Interviewer: The target is a GyrI-like small molecule binding domain-containing protein, and the binder is a 94-residue minibinder.

The target sequence is: MATIDWKKTEPGYSSKKKPQILTLSPQNFFSIKGVGDPNEDDFQRRVAALYAVSYAIRMAPKKNWQIPNYLPYTVYPLEGHWGLQEAYLQEKVMKKSHFAYQIMIKQPGFVTKEVAHEALLRVADKIPNDLFDQVVFSSMDEGLVAQMLHVGPYEDEPQTFEKLTTFIEEQGYQRIAKEHKEIYLGDPRRANPEKLRTILRVKIAPKNQLKK

The starting binder is: SEELKEIQKKVLERLLRLLEKFKKAYGTDESDKKAEEIYDHLMDNPQYIQWDTIHQAVMLLYDATGDDPSSKEEVEKQVKKVDEAINEQLELLQ

Structure prediction before any mutation:
């Protein structure tokens, strides 16, 4: 049986250590926004909601739910788009409590708005009442990005971002936003942080130095 | 915290017990009911279970139910793989 396996086939989810530049097509996600420190319970509750709805679709053939054009697939990894809350955009010192984030899980192409809506209904009892209406299915267009695999603890990410920034500038580009995306190829709650694998991705544009 | 670790431990220990019951019931008319109990436990508690473990368990259940189910030998192999992942997390909660 054919299986969609993002680890093997999708460049945006590549675990290659070398930095790369990609142009991404629009992709569909279940997503939920939040604020504050990701070590707090509120983040984990949002993660749980995304997994509940994503696995409702993955298990559909076994739950008497026939989805048109269904193909078995590996559920996509958790992703987070990270920035600062509007009130803290001018703060000189970053605190985790000041974060604004949108976490998300990509859905395969056969998942339509109608399928996404049905999935939410089917797992309403698995999602906290205060979060149910916050889970959104939408298309996101990241466009031109640079990304690199980070191996190890999250505290070491600045070193990886420095390498990524150097690569971006050497290739004639510049980073265009303070926000970044993280794609968690391993569970961040894993007790061995030296083995964590996280794709770090930023939006870029060509440098405009030659423009008259 | 110690409260979070105790909840995680209880969730993981129950998952081990449910997997053992499923393995023993596999091939009987109770197989699908035991698979459903595991699935519900996973989806009620995803915040306490590592994502790779959830994936492995869901794939085990998917392949073990329906019209062309896995052999008993394959189910035993996959349950062992999931048990090993669970026990690794339990060791780290000590």
């Amino acid at each position: 049986m054919a299986t969609i396996d993002w680890k093997k086939t999708e460049p945006g989810y590549s675990s290659k250590k070398k930095p790369q530049i990609l142009t991404l097509s629009p992709q569909n996600f279940f997503s939920i926004k939040g604020v504050g420190d990701p070590n707090e319970d509120d983040f984990q509750r949002r993660v749980a909601a995304l997994y509940a709805v994503s696995y409702a679709i993955r298990m559909a053939p076994k739950k008497n739910w026939q989805i048109p054009n269904y193909l078995p697939y590996t559920v996509y990894p958790l992703e987070g788009h990270w920035g600062l809350q509007e009130a803290y955009l001018q703060e000189k010192v970053m605190k985790k409590s000041h974060f604004a984030y949108q976490i998300m899980i990509k859905q395969p192409g056969f998942v339509t708005k109608e399928v996404a809506h049905e999935a939410l209904l089917r797992v309403a009892d698995k999602i906290p009442n205060d979060l149910f209406d916050q889970v959104v299915f939408s298309s996101m267009d990241e466009g031109l990005v640079a990304q690199m695999l980070h191996v190890g603890p999250y505290e070491d990410e600045p070193q990886t971002f420095e390498k990524l920034t150097t690569f971006i500038e050497e290739q004639g580009y510049q980073r265009i936003a303070k926000e970044h995306k993280e794609i968690y190829l391993g569970d961040p709650r894993r007790a061995n942080p030296e083995k964590l694998r996280t794709i770090l991705r930023v939006k870029i544009a060509p440098k405009n130095q030659l423009k008259k | 915290s110690e409260e979070l670790k105790e909840i995680q431990k209880k969730v993981l220990e129950r998952l081990l017990r449910l997997l053992e019951k499923f393995k023993k019931a596999y091939g009987t008319d109770e197989s699908d009911k035991k698979a459903e109990e595991i699935y519900d436990h996973l989806m009620d508690n995803p915040q306490y279970i590592q994502w790779d473990t959830i994936h492995q368990a869901v794939m085990l259940l998917y392949d073990a139910t329906g019209d062309d189910p896995s052999s008993k030998e394959e189910v035993e192999k996959q349950v062992k793989k999931v048990d090993e992942a669970i026990n690794e997390q339990l060791e780290l909660l000590q």

What does the site look like?

Designer: A target helix offers hydrophobic surface at A48, Y51, Y55 and M59, with positively charged R58, K62, K63 and K126 nearby. Target Y184 and the loop from G186 to A191 form another part. All structures and shifts in binding described here come from computation, with nothing measured. Each step builds on the best design so far, the parent.

Interviewer: The first step is D52Q with Y62W. Binder D52 forms a salt bridge with target R190, and Y62 lies against target R58, M59, P61 and K62. What happens?

Designer: The pair is predicted to weaken binding. The binder moves, Q52 hydrogen-bonds to target Y51 and the Y184 backbone, and W62 trades target R58 and P61 for K63. The lost charge pair or the bulkier ring could be responsible.

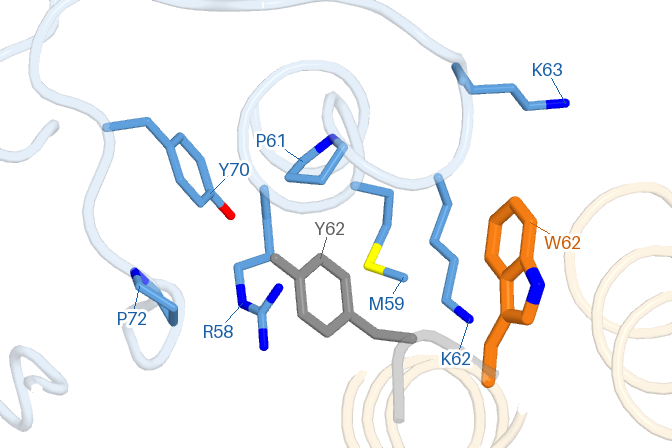
Y62W near target R58, M59, P61, K62 and K63, with the old side chain gray, the new one orange and target residues blue. Throughout, dashed lines are the polar contacts of just the one model drawn; the text goes by what most predictions agree on, which may be fewer bonds.

Interviewer: What about W51T with D52Q? Binder W51 nestles among target V47, Y51, L78, Y184 and G186 to P188.

Designer: That is expected to reduce affinity sharply. No reliable placement emerges for the binder. Threonine probably cannot fill the space of tryptophan's broad ring, though the charge at 52 goes too.

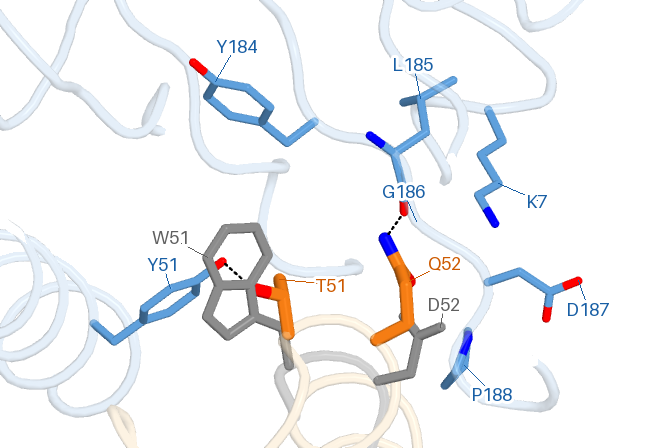
W51T and D52Q beside target Y51 and Y184 to P188.

Interviewer: And W51T with D52M, replacing the same residues?

Designer: Binding is again predicted to weaken greatly, and the complex is uncertain. Neither a polar nor a hydrophobic neighbour appears to make up for the missing ring.

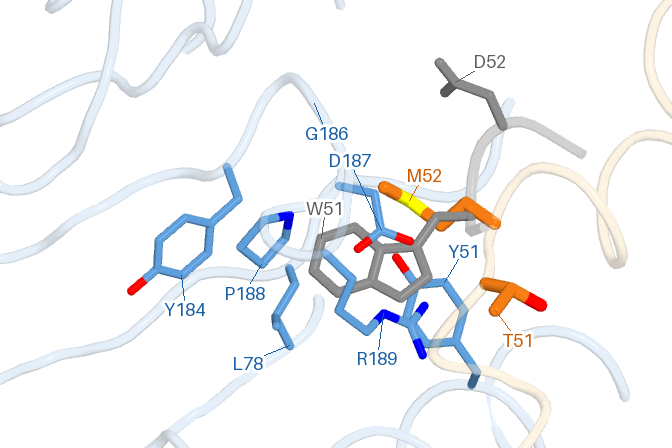
W51T and D52M overlaid on the parent's pose, near target Y51, L78, Y184 and D187.

Interviewer: In helix 2, binder Y39 touches target M59 and K63 and hydrogen-bonds to the Y55 backbone, while P46 meets target A48. How do Y39W and P46V fare?

Designer: They are predicted to strengthen binding, so this becomes the parent. W39 rests on target Y55 and M59, and V46 reaches target Y51 as well as A48. The binder resettles, bringing its D40 to target K63 and its H55 to target Y51. Better hydrophobic coverage of the target helix is a plausible reason, and removing proline may suit the binder's helix, but neither change is tested alone.

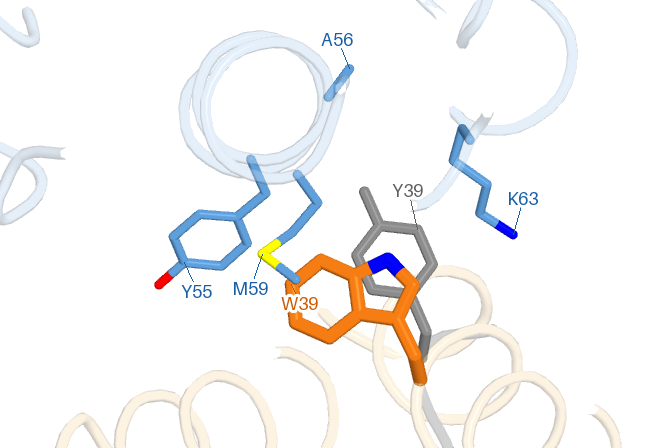
Y39W beside target Y55, A56, M59 and K63.

Interviewer: Next come W39Y and W51S. In this parent, W39 has those Y55 and M59 contacts, and W51 lies against target D187 and R190.

Designer: These are expected to hurt badly, leaving no trustworthy arrangement. The starting binder docks with tyrosine at 39, so the small serine at 51 is the likelier cause.

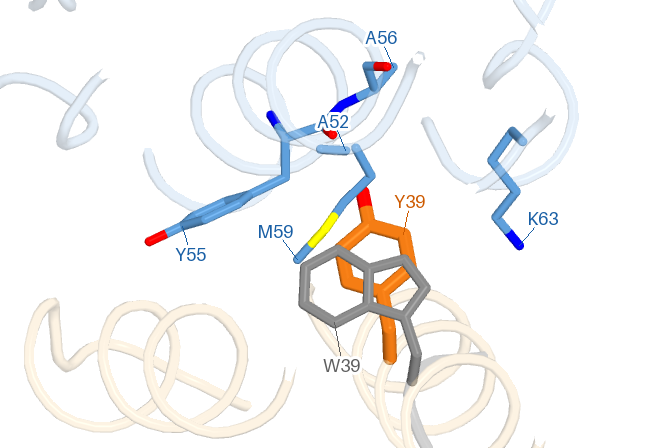
W39Y near target A52, Y55, M59 and K63.

Interviewer: What of M43W with W51H? Binder M43 touches target A52 and Y55, while W51 sits by the target loop.

Designer: The combination is predicted to impair binding severely, with no dependable contacts to read. Histidine may be too small and polar to stand in for tryptophan, and W43 may also crowd the target helix.

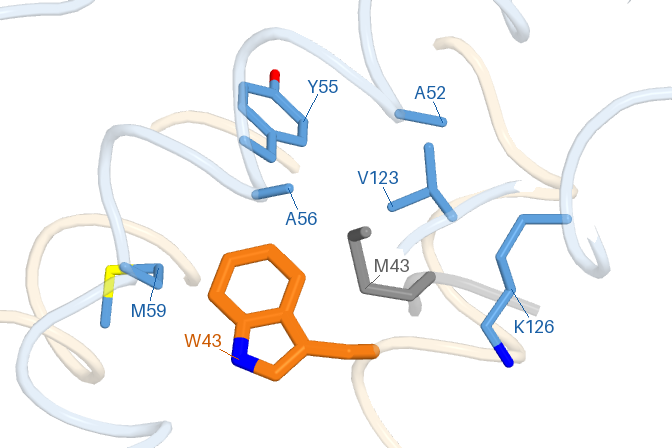
M43W overlaid on the parent's pose, near target A52, Y55, M59 and K126.

Interviewer: Now D52N and Y62T. Binder D52 only grazes target Y51, G186 and D187, while Y62 contacts target M59 and K62.

Designer: They are expected to reduce affinity greatly. In the altered pose, N52 has no lasting partner and T62 merely brushes target R58, M59 and K62. A short, branched threonine probably covers this patch poorly, although losing the negative charge may contribute.

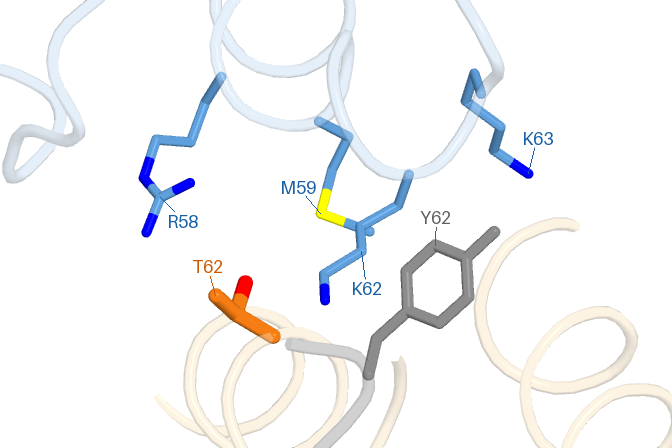
Y62T beside target R58, M59, K62 and K63.

Interviewer: The binder's own M59 lies against target Y55, M59 and V75. What if M59Q accompanies Y62H, one helical turn along?

Designer: That is predicted to diminish binding. H62 hydrogen-bonds to target R58, but Q59 hardly reaches that arginine, and binder D63 loses its salt bridge to it. The new polar contact seems a poor trade for hydrophobic packing.

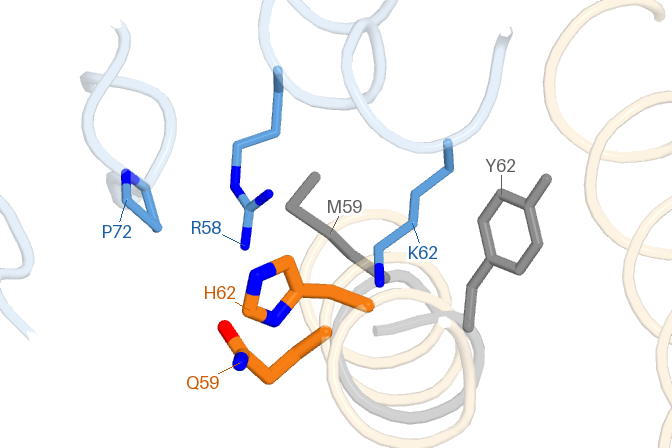
Y62H and M59Q near target R58, K62 and P72, with the parent overlaid on the new pose.

Interviewer: How about W39M with W51G, changing the rings that face the target helix and loop, respectively?

Designer: This is expected to hurt a great deal, and no clear binding mode appears. Glycine removes the side chain at 51 and may loosen helix 3. The share due to methionine at 39 is unknown.

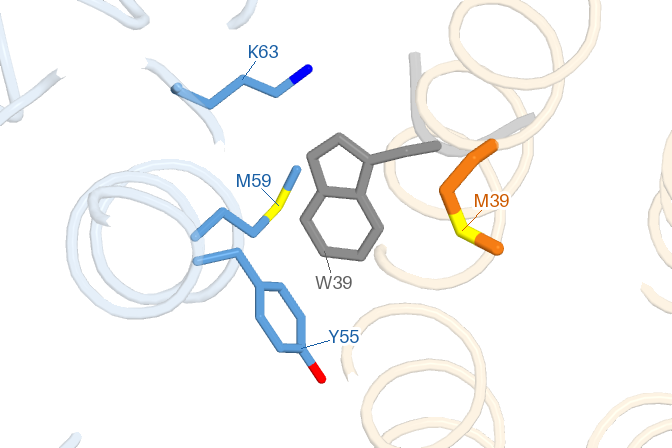
W39M near target Y55, M59 and K63.

Interviewer: Take Q50V with D52Q. Binder Q50, in a loop, touches target Q44, and D52 has only its glancing contacts.

Designer: Predicted binding is about the same, so the parent stays. V50 meets target D187, R189 and R190, and Q52 meets target G186. Meanwhile binder D40, M43 and V46 give up contacts, so gains and losses may cancel.

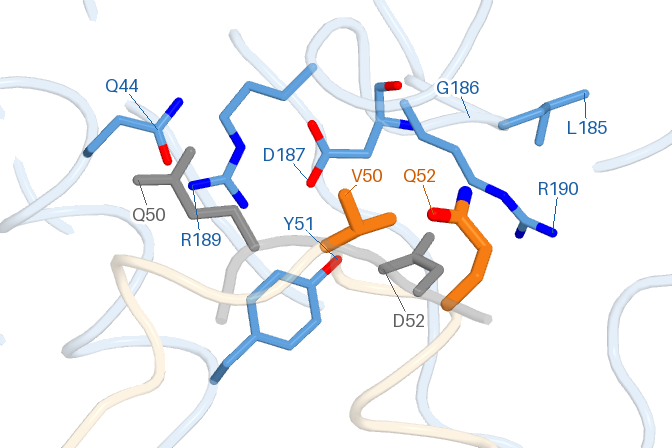
Q50V and D52Q among target Q44, G186, D187, R189 and R190.

Interviewer: And D52E with E88G? Binder D52 is lightly engaged, and E88, in helix 4, has no regular target partner.

Designer: Together they are predicted to impair binding. E52 gains a hydrogen bond to the target G186 backbone and G88 stays unengaged, so the contacts don't explain it. Glycine may destabilize helix 4.

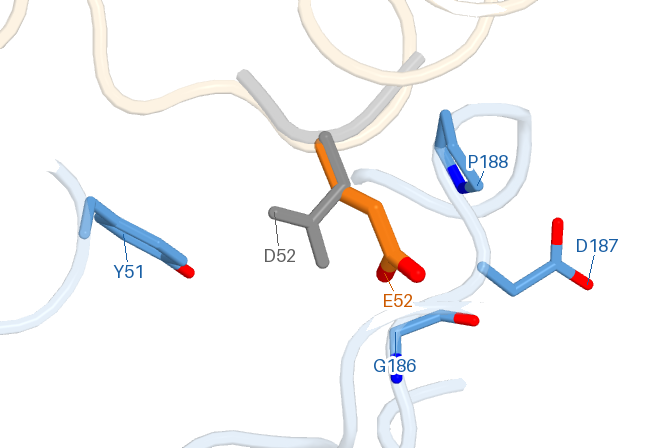
D52E beside target Y51, G186, D187 and P188.

Interviewer: What do M59F and Q89L do? Binder M59 has its patch on target Y55, M59 and V75, while Q89, in helix 4, makes no persistent contact.

Designer: They are predicted to weaken binding substantially. The binder repositions, F59 only skims target M1, and L89 finds no partner. A rigid ring may not fit where flexible methionine does, though an effect of L89 cannot be excluded.

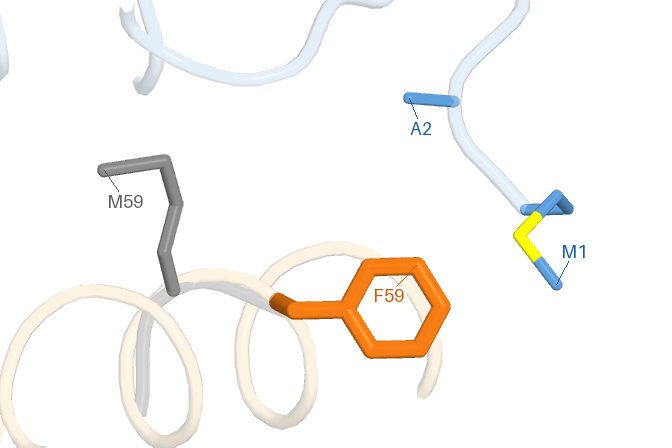
M59F near target M1 and A2, with the parent overlaid on the new pose.

Interviewer: Then H55L with M59I. Binder H55 touches target Y51 and hydrogen-bonds to target Y55, which binder M59 also contacts.

Designer: The pair is expected to reduce affinity. L55 makes only faint contact with target Y55, and I59 has no consistent partner. Hydrophobicity alone seems insufficient here, where reach and a hydrogen bond may matter.

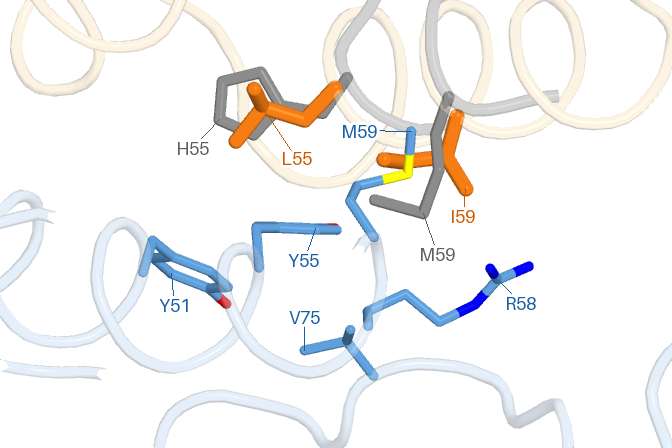
H55L and M59I facing target Y51, Y55, R58, M59 and V75.

Interviewer: What about D32E in helix 2 and Q56D in helix 3? Neither old residue stays in touch with the target.

Designer: They are predicted to improve binding, and both carry forward into a new parent. Neither new residue holds a target contact, so there is no direct explanation. As the binder shifts, its W39 gains target K63, D44 gains target K126 and Q47 gains target R189, while some other contacts lapse. The extra negative charge might suit this positively charged site.

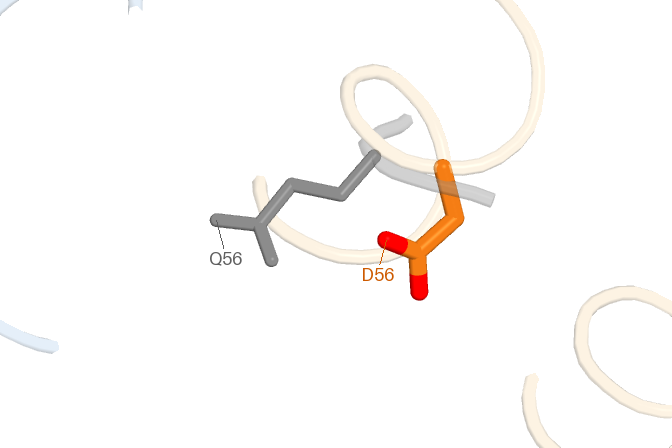
Q56D, with no target residue near enough to be drawn.

Interviewer: Binder D44 now forms a salt bridge with target K126, and Q47 touches target Q44 and makes a backbone hydrogen bond with target R189. What follows from D44Y and Q47E?

Designer: They are expected to hurt. Y44 still lies against target K126 but cannot pair with its charge. E47 keeps the backbone bond and loses target Q44. Either loss could account for it.

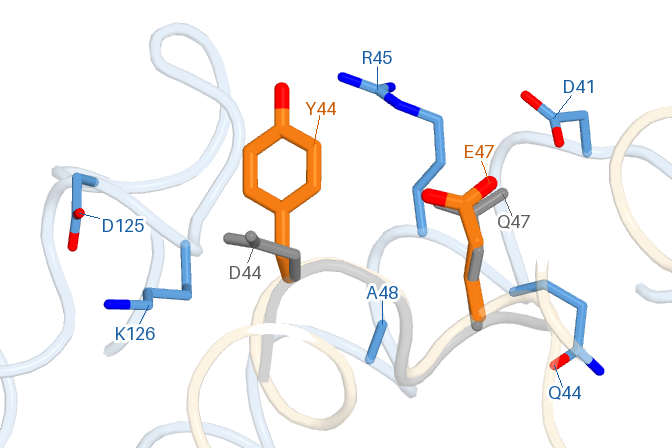
D44Y and Q47E near target D41, Q44, R45 and K126.

Interviewer: And Q50T with D52Q? Here binder Q50 touches target D187, and D52 just brushes target R190.

Designer: Affinity is expected to stay roughly level, and the parent is kept. T50 hydrogen-bonds to target Q44 and touches V47 and A48 there, while Q52 hydrogen-bonds with target Y51, Y55, V75, Y76 and D187. But the binder moves, and its W39, D44 and Q47 lose their recently gained contacts, which may offset the additions.

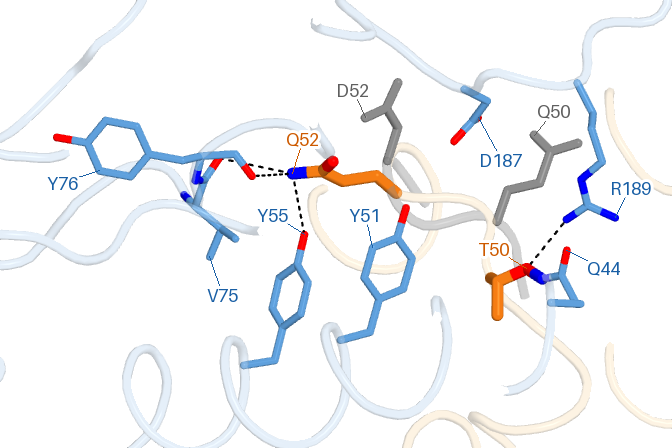
Q50T and D52Q near target Q44, Y51, Y55, V75, Y76 and D187, with the parent overlaid on the new pose.

Interviewer: Which design comes out best overall?

Designer: The one carrying D32E, Y39W, P46V and Q56D. Its interface is modelled with confidence, and these changes are predicted to strengthen binding greatly over the start.

Its sequence is: SEELKEIQKKVLERLLRLLEKFKKAYGTDESEKKAEEIWDHLMDNVQYIQWDTIHDAVMLLYDATGDDPSSKEEVEKQVKKVDEAINEQLELLQ

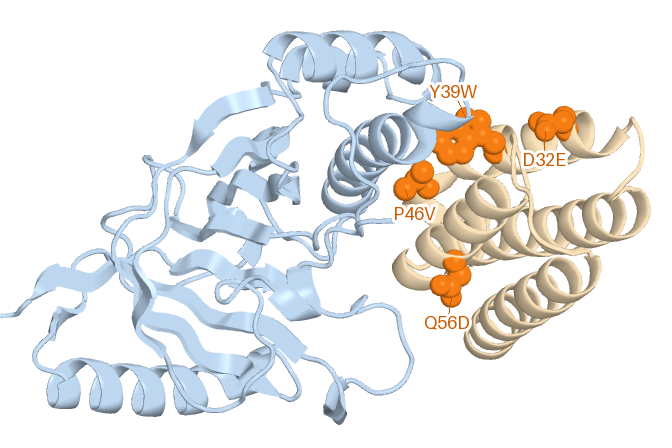
The final complex, with the target pale blue, the binder pale orange and side chains that differ from the start as orange spheres.

Interviewer: So what does this target want from a binder?

Designer: The predictions favor tryptophan at binder position 51, set among target V47, Y51, L78, Y184 and the adjoining loop. Every variant replacing it is predicted to bind far more weakly, though each carries a second change.

Along the target helix, they favor a large aromatic at binder 39 together with valine at 46, while retaining methionine at 43 and 59, histidine at 55 and tyrosine at 62. Acidic binder residues suit the surrounding lysines, with E36 pairing with target K63 and D44 with target K126. Binder E32 and D56 are jointly expected to help, perhaps indirectly. Positions 50 and 52 tolerate some paired substitutions without predicted gain.

The predictions argue against shrinking binder W51 and, more tentatively, against replacing its M59 or Y62, giving up the D44 salt bridge, or putting glycine in a helix. They favor keeping well-fitted hydrophobic side chains and complementary charges over simply adding hydrogen bonds.